# A minibinder on the metal-binding domain of a maleylpyruvate isomerase

The surface this binder covers is built from several helices and edged by loops and short strands, with aromatic and aliphatic patches lying among acidic side chains. It belongs to a mycothiol-dependent maleylpyruvate isomerase metal-binding domain-containing protein from Actinomycetota.

Target sequence: MDLLNGYRASLAEFTDRVAQVRPQQWSSPTPCPEWDVRTLVNHLVGEDRWTVPLFAGATVDDVGDRFAGDLLGADPVTAAADAAREAEAAVTAAGAMDRVVHLSFGDTAASEYAYQLTADHLIHAWDLAVALGVDPALDQQAVKVVADWFDVEENEYRGAGVIGPRIVLPDGADAQDRLLAAFGRDPGWAPD

Starting binder, 63 residues: MSERIEELRRKIFNLPGSPFYYEDPLGDVLNLDDDDAIEAALEELLERIEDFYKRKAERFKKQ

Computed backbone of the complex, before any changes:
């Protein structure tokens, strides 16, 4: 299933960059103006932690505040790797894509949530890569999975005003740069 | 007032299913210095998320 392969790849793209964070970089800025590197990584670890009970049928109320606050602790690399491993197991389990997940804003098909998770990990893997000054190239199959999904979903996101305007690119931009621009990223972003 | 702002931020950014994995639709909110204006902006953003999910649910029914 192309979605699950894309999801696995997006997890790997993110956790590989987390393993490259140098100690002094945890407070560095990212393309997300409100988030430094540590906050960005904590956000994705939080999504991975939430994934396990949600795919088991839990509600937001069932989970409560279990995943509030700092999820990284003293060893962020291990925290991120462990959370990703458990989330991957939950999402890729037999029958998982046939479930409904109880998200904070309403019940959602598990496959739709998996697309959202894939996009979130993939785009933030790029955010992290450019913040760290490491290889920004993303897995091309994962880029295609997210791009094909977002071609369908983009108008709904922009029509609701929950995503910013598309960045205008020069002619001939490659598939990754087009995807980044669709999510409001400037492919030339770099820390100051 | 500050309790409501904190609750809105939690709902918008810290609970599962939020569509905010792109740059900052709240950049204008962060530049506001009036708690009433901040709260109003966060309320609007929450309404956008709720509308987004309502529309997804309606499309689901049409299948």
């Amino acid at each position: 299933m192309d979605l699950l392969n894309g999801y696995r790849a997006s997890l790997a793209e993110f956790t590989d960059r987390v393993a490259q964070v140098r100690p002094q970089q945890w407070s560095s800025p990212t393309p997300c103006p409100e988030w430094d590197v540590r906050t960005l990584v904590n956000h994705l670890v939080g999504e991975d932690r939430w994934t396990v009970p949600l795919f088991a049928g839990a509600t937001v109320d069932d989970v409560g505040d279990r995943f509030a606050g700092d999820l990284l602790g003293a060893d962020p690399v291990t925290a991120a790797a462990d959370a990703a491993r458990e989330a991957e197991a939950a999402v890729t389990a037999a029958g998982a894509m046939d479930r409904v997940v109880h998200l904070s804003f309403g019940d959602t098909a598990a496959s739709e949530y998996a697309y959202q998770l894939t996009a979130d990990h993939l785009i933030h893997a790029w955010d992290l890569a450019v913040a760290l000054g490491v290889d920004p190239a993303l897995d091309q199959q994962a880029v295609k999975v997210v791009a094909d999904w977002f071609d369908v979903e983009e108008n709904e996101y922009r029509g609701a005003g929950v995503i910013g305007p598309r960045i205008v690119l020069p002619d001939g931009a490659d598939a990754q740069d087009r995807l980044l621009a669709a999510f409001g990223r400037d492919p030339g972003w770099a820390p100051d | 007032m500050s309790e409501r702002i904190e609750e809105l931020r939690r709902k918008i950014f810290n609970l599962p299913g939020s569509p905010f994995y792109y740059e900052d639709p709240l950049g204008d909110v962060l530049n506001l210095d009036d708690d009433d204006a901040i709260e109003a902006a966060l309320e609007e953003l929450l309404e956008r998320i709720e509308d987004f999910y309502k529309r997804k649910a309606e499309r689901f029914k049409k299948q």

All structures and binding outcomes here are computed predictions, and none has been measured. Each design adds replacements to the best design so far, and residues belong to the binder unless assigned to the target.

## The binder's loop and its flanking helices

The first design combines F20I, Y21F and R59K. In the loop after helix 1, F20 lies against the target's V162 and Y21 against its D120. In helix 3, R59 forms salt bridges with target E153 and E156. If these replacements are engineered into the binder, the target is predicted to find it a tighter partner, and they are carried forward.

F21 contacts target A119, D120, Y157 and F183, and its backbone hydrogen-bonds to target R185. I20 has no steady partner, while K59 keeps the bridge to target E156. Losing the hydroxyl may help ring 21 settle among nonpolar neighbours, though its effect is not isolated.

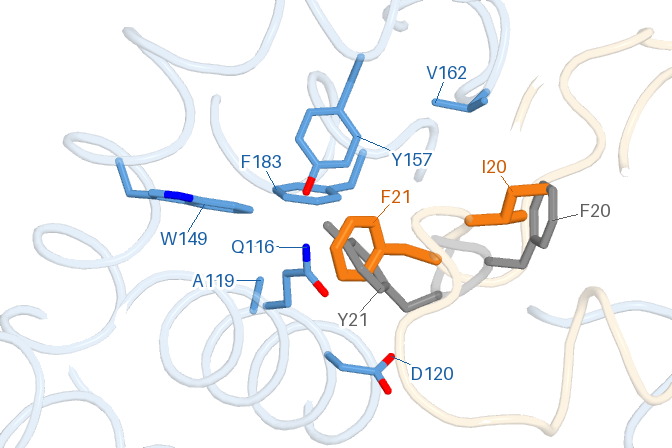
Y21F and F20I near target A119, D120, Y157, V162 and F183, with old side chains gray, new ones orange and target residues blue. Throughout, dashed lines are the polar contacts of just the one model drawn; some don't hold up in repeat predictions, and the text doesn't count them.

Next come N14Q, F21Y and E23A. F21 holds the contacts just described, loop residue N14 grazes target H43 and W50, and E23 in helix 2 skirts target F183 to R185. In silico, the set should leave affinity about the same, and it is not adopted. All three new residues make only glancing contact. The contacts do not explain why losing the packing at position 21 costs so little.

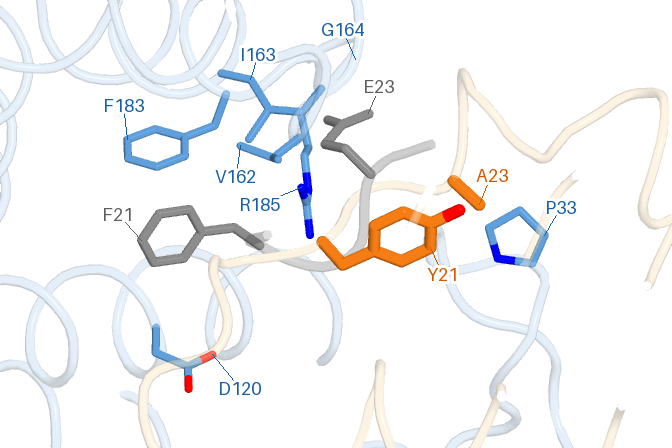
F21Y and E23A with target P33, D120, F183 and R185.

P16Y, F21R and R48E alter that ring and two other sites. Loop residue P16 rests on target W50 and L54 and shares a backbone hydrogen bond with target S104, while R48 in helix 3 bonds to the backbone of target G161. The variant's predicted grip is far looser than before, and it is dropped. No reliable bound arrangement emerges. A charge in the largely nonpolar site at 21, or a bulky ring at 16, could be responsible.

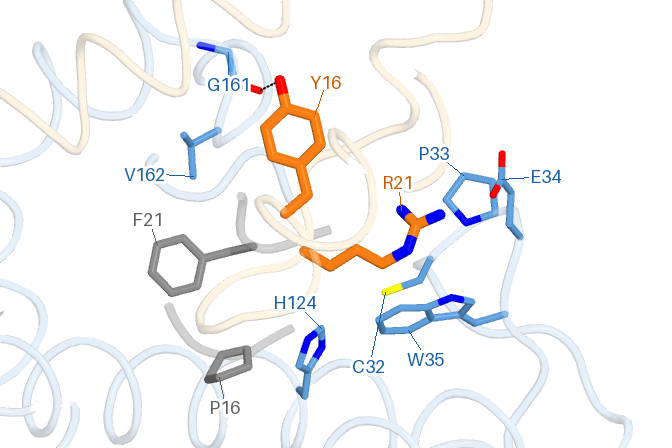
F21R and P16Y with target C32 to W35, H124, G161 and V162.

F13Q, Y22M and K56A span the interface. F13 in helix 1 leans on target W35, Y22 in the loop covers target C32 and P33, and K56 in helix 3 pairs with target E112 and E153. With these replacements, the target is expected to find the binder a looser partner, so they are left behind.

Q13 and A56 have no lasting contacts, and M22 only brushes target R185. Removing two aromatic contacts and two salt bridges probably outweighs a new backbone hydrogen bond from G17 to target E47.

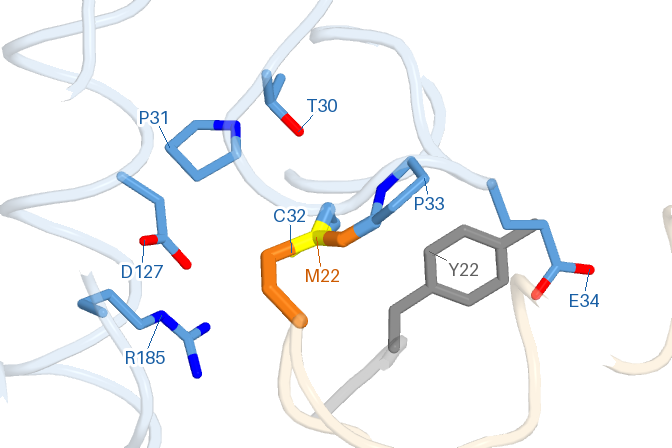
Y22M near target C32, P33 and R185, with the old binder laid onto the new pose.

## Helix 3 along the target's strands and F105

Y22F, I49W and Y53R change the tyrosine over target C32 and P33, along with two helix 3 residues that rest on target F105. In silico, they should lower affinity, and they are not kept.

F22 leaves its patch, W49 meets target Y157 and V162, and R53 lies along target L103 and F105 while hydrogen-bonding to target Q116. F52 loses contact with target V162, which suggests that the large tryptophan competes with a neighbour for the same surface.

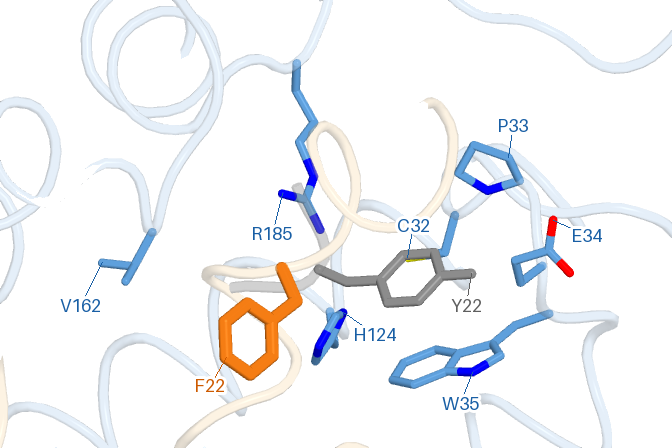
Y22F with target C32, P33 and V162.

Another design carries P25L, A57S and F60V. P25 in helix 2 touches target V162 and I163. In helix 3, A57 has no steady partner and F60 sits on target V100 and A109. This variant's modelled grip is tighter than before, making it the best design so far.

L25 additionally reaches target G164, S57 forms a backbone-to-backbone hydrogen bond with target D107, and the binder's V60 adds target D107 and T108. Elsewhere, I20 now meets target I123 and H124. A smaller side chain at 60 may let the helix approach the strand, though any of the three could contribute.

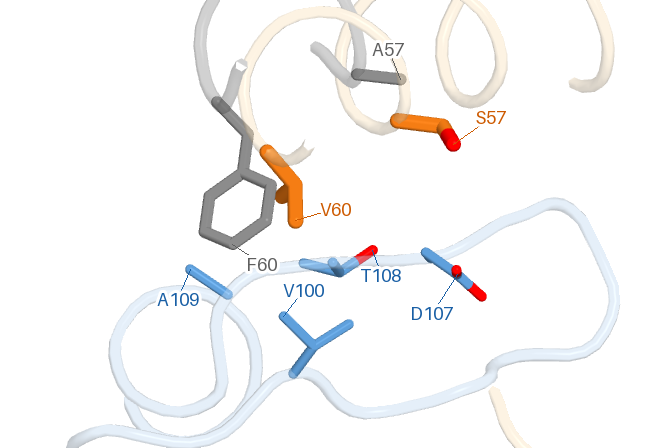
F60V and A57S beside target V100, D107, T108 and A109.

I12M, E50D and R55N follow. I12 in helix 1 grazes target F105, while in helix 3 E50 lies against that ring and R55 just reaches target A160. If these are built in, the target is predicted to find the binder a tighter partner, and all three are retained.

M12 and D50 touch what their predecessors did, and N55 has no steady contact. The backbone of N14 gains a hydrogen bond to target S104, which may help, but the replaced residues' own contacts do not explain the gain.

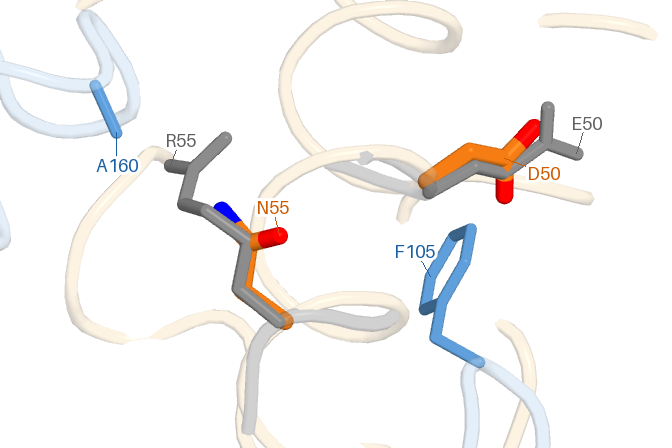
E50D and R55N with target F105 and A160.

## The target's helices, from H43 to Y157

P19N, R48N and N55M involve both the loop and helix 3. P19 rests on target H43, R48 touches and hydrogen-bonds to target G161, and N55 is unengaged. In silico, the combination should raise affinity, and it becomes the best design so far.

N19 hydrogen-bonds to target H43, N48 preserves the bond to target G161, and M55 lies along target E156. I49 also picks up target V162. A neutral amide plausibly suits a histidine with acidic neighbours, although the credit cannot be divided.

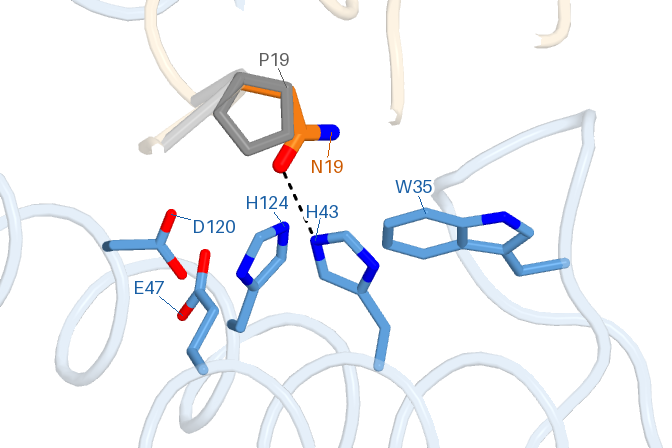
P19N among target W35, H43, E47, D120 and H124.

The next replacements are P16A, F21W and V60R. By now P16 contacts target W50, L54, V60, L103 and S104, and F21 sits among target Q116, W149, F150, Y157, I163 and F183. The binder's V60 covers target V100, T108 and A109. The variant's computed grip is much looser, and it is discarded.

A16 keeps its backbone hydrogen bonds but lies against target W50 alone. W21 loses target W149, F150, I163 and F183, and R60 only skims the strands. Alanine seems too small for its site, and tryptophan and arginine too large for theirs.

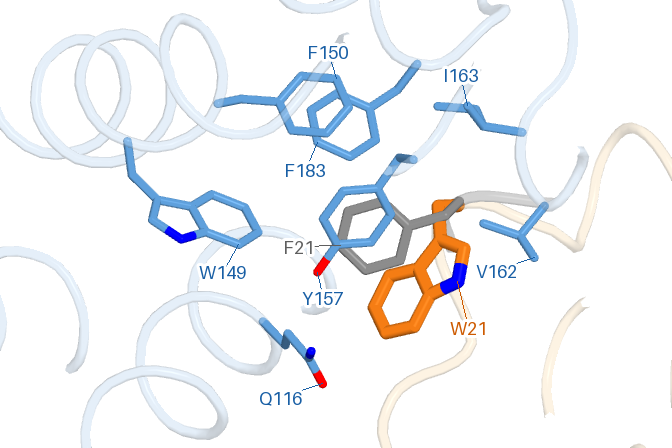
F21W with target Q116, W149, F150, Y157, I163 and F183.

Y22T, E47K and D50E concern lightly engaged positions. Y22 now brushes target F105 and V162. In helix 3, the binder's E47 has no steady partner and D50 grazes target F105. With this set, the target is expected to find the binder a far looser partner, so it is set aside.

T22 contacts target V162, E50 contacts target F105, and K47 stays free. However, N14 loses its bond to target S104, loop residue L15 leaves target H43 and G46, and E23 nears the like-charged target D120. The cost may therefore come indirectly, from a shifted loop.

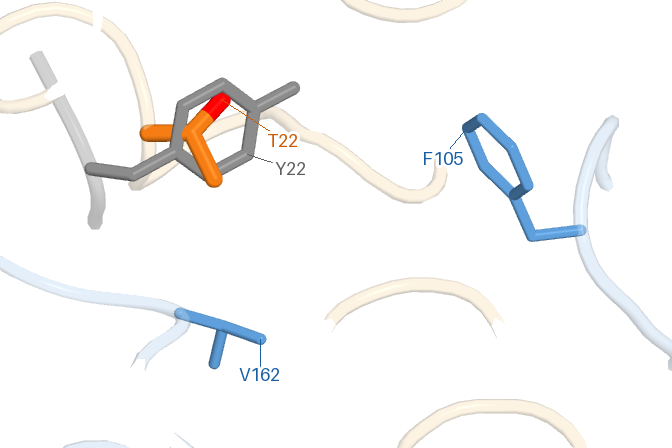
Y22T beside target F105 and V162.

G17F, F52H and M55K are tried together. G17 in the loop lightly touches target E47, L103 and Y113. In helix 3, F52 covers target E156, Y157, A160 and V162, and M55 adjoins the same glutamate. In silico, these replacements should sharply lower affinity, and they are rejected.

F17 meets target F105, H52 keeps the same neighbours, and K55 makes no steady contact. K56 also loses its salt bridge to target E156. Histidine may be too polar for this patch, and replacing glycine may strain the loop.

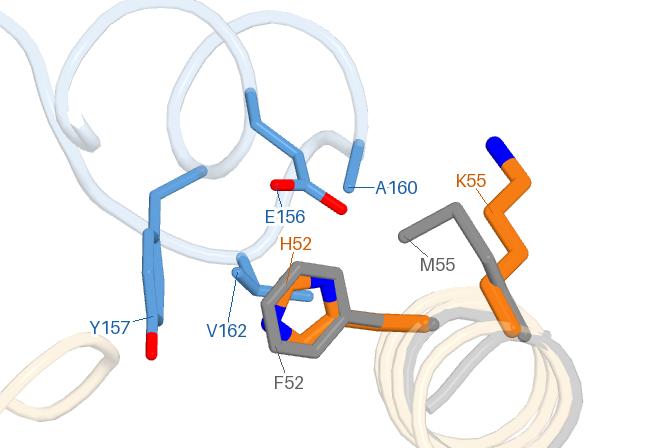
F52H and M55K with target E156, Y157, A160 and V162.

R9F, F21H and M55A replace a helix 1 arginine paired with target E34, the ring in the target's aromatic pocket, and the methionine on target E156. The variant's predicted grip is far looser than before, and it is not pursued. It cannot be placed on the target with confidence, so new contacts are unknown. Removing a salt bridge while reducing hydrophobicity at two sites is a plausible cause.

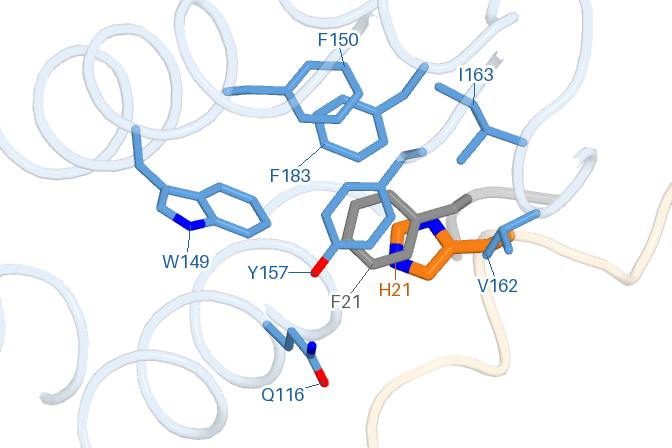
F21H with target W149, F150, Y157, I163 and F183.

## Around the target's W50, D107 and D120

P16I, L45A and S57E come next. P16 fills the patch around target W50. In helix 3, L45 skims target G161 and V162, and S57 hydrogen-bonds to the backbone of target D107 through both backbone and side chain. If these are introduced, the target is predicted to find the binder a much looser partner, and the best design so far stands.

I16 loses target L54 and L103, A45 has no steady contact, and E57 trades the hydrogen bonds for a negative charge beside target D107. Repulsion and a poorer loop fit probably both contribute.

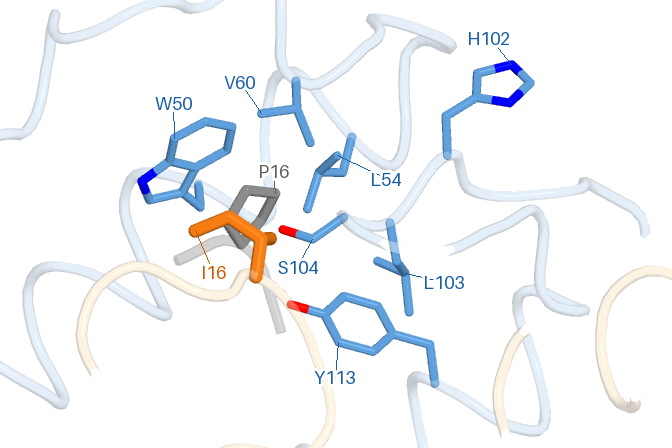
P16I among target W50, L54, V60, L103 and S104.

N19E, Y22T and D24G run from the loop into helix 2. N19 bonds to target H43, Y22 lightly touches target F105 and V162, and D24 rests on target G184. In silico, they should lower affinity, and they are not adopted.

E19 hydrogen-bonds to target H43 and H124 but lies close to target E47 and D120. T22 meets target V162, and G24 loses contact. Charge repulsion may outweigh the extra hydrogen bond, and glycine may also weaken helix 2.

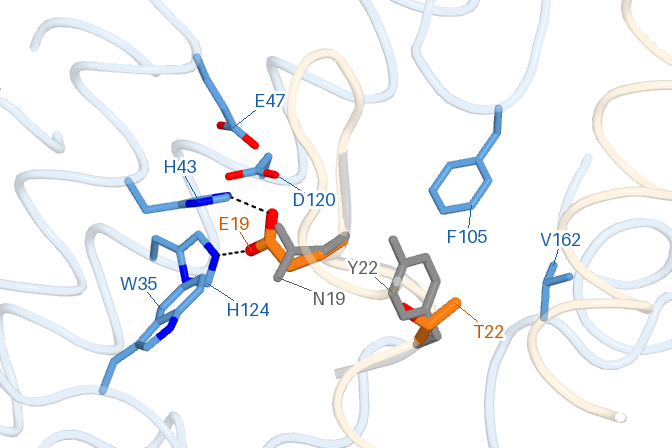
N19E and Y22T with target H43, E47, D120, H124 and V162.

I20V, D24N and S57K change the loop isoleucine on target D120, I123, H124 and F183, the aspartate on target G184, and the serine bonded to target D107. The variant's modelled grip is far looser, and it is dropped.

V20 and N24 gain hydrogen bonds to target D120 and G184, respectively, but V20 loses target H124 and K57 scarcely reaches target D107. N14 loses its bond to target S104, and L15 slips from target H43 and G46. Designs with either charge at 57 fare badly, suggesting that small size and hydrogen bonding matter more there than charge.

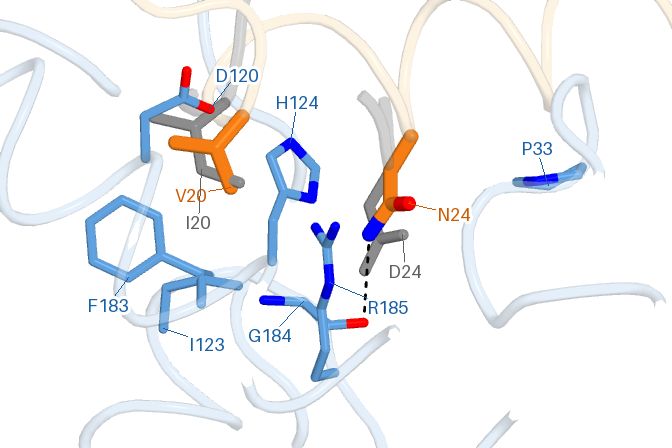
I20V and D24N with target D120, I123, H124, F183 and G184.

## The interface as a whole

The best design overall carries I12M, P19N, F20I, Y21F, P25L, R48N, E50D, R55M, A57S, R59K and F60V. It is predicted to bind far better than the starting binder, with a confidently modelled interface.

Final sequence: MSERIEELRRKMFNLPGSNIFYEDLLGDVLNLDDDDAIEAALEELLENIDDFYKMKSEKVKKQ

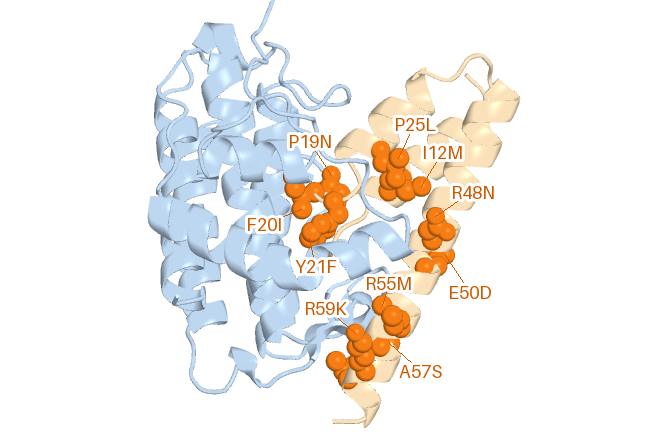
The final complex, with the target pale blue, the binder pale orange and side chains that differ from the start as orange spheres.

Because replacements come in threes, preferences at single positions remain inferences. In the binder's loop, the predictions favor leucine at 15 and proline at 16 against target W50, with backbone hydrogen bonds to target S104. They also favor glycine at 17, a neutral amide at 19, isoleucine at 20 and phenylalanine at 21 in the aromatic pocket, although tyrosine at 21 is tolerated in an earlier design.

Along helix 3, they favor I49 and Y53 on target F105, a nonpolar ring at 52, lysines at 56 and 59 facing the target's glutamates, and serine at 57 and compact valine at 60 beside its strands. They disfavor acids next to the target's acids, charged residues at 57 or 60, and arginine, histidine or tryptophan at 21. Y22 also seems worth keeping despite its light contacts, since every design that replaces it is predicted to bind more weakly.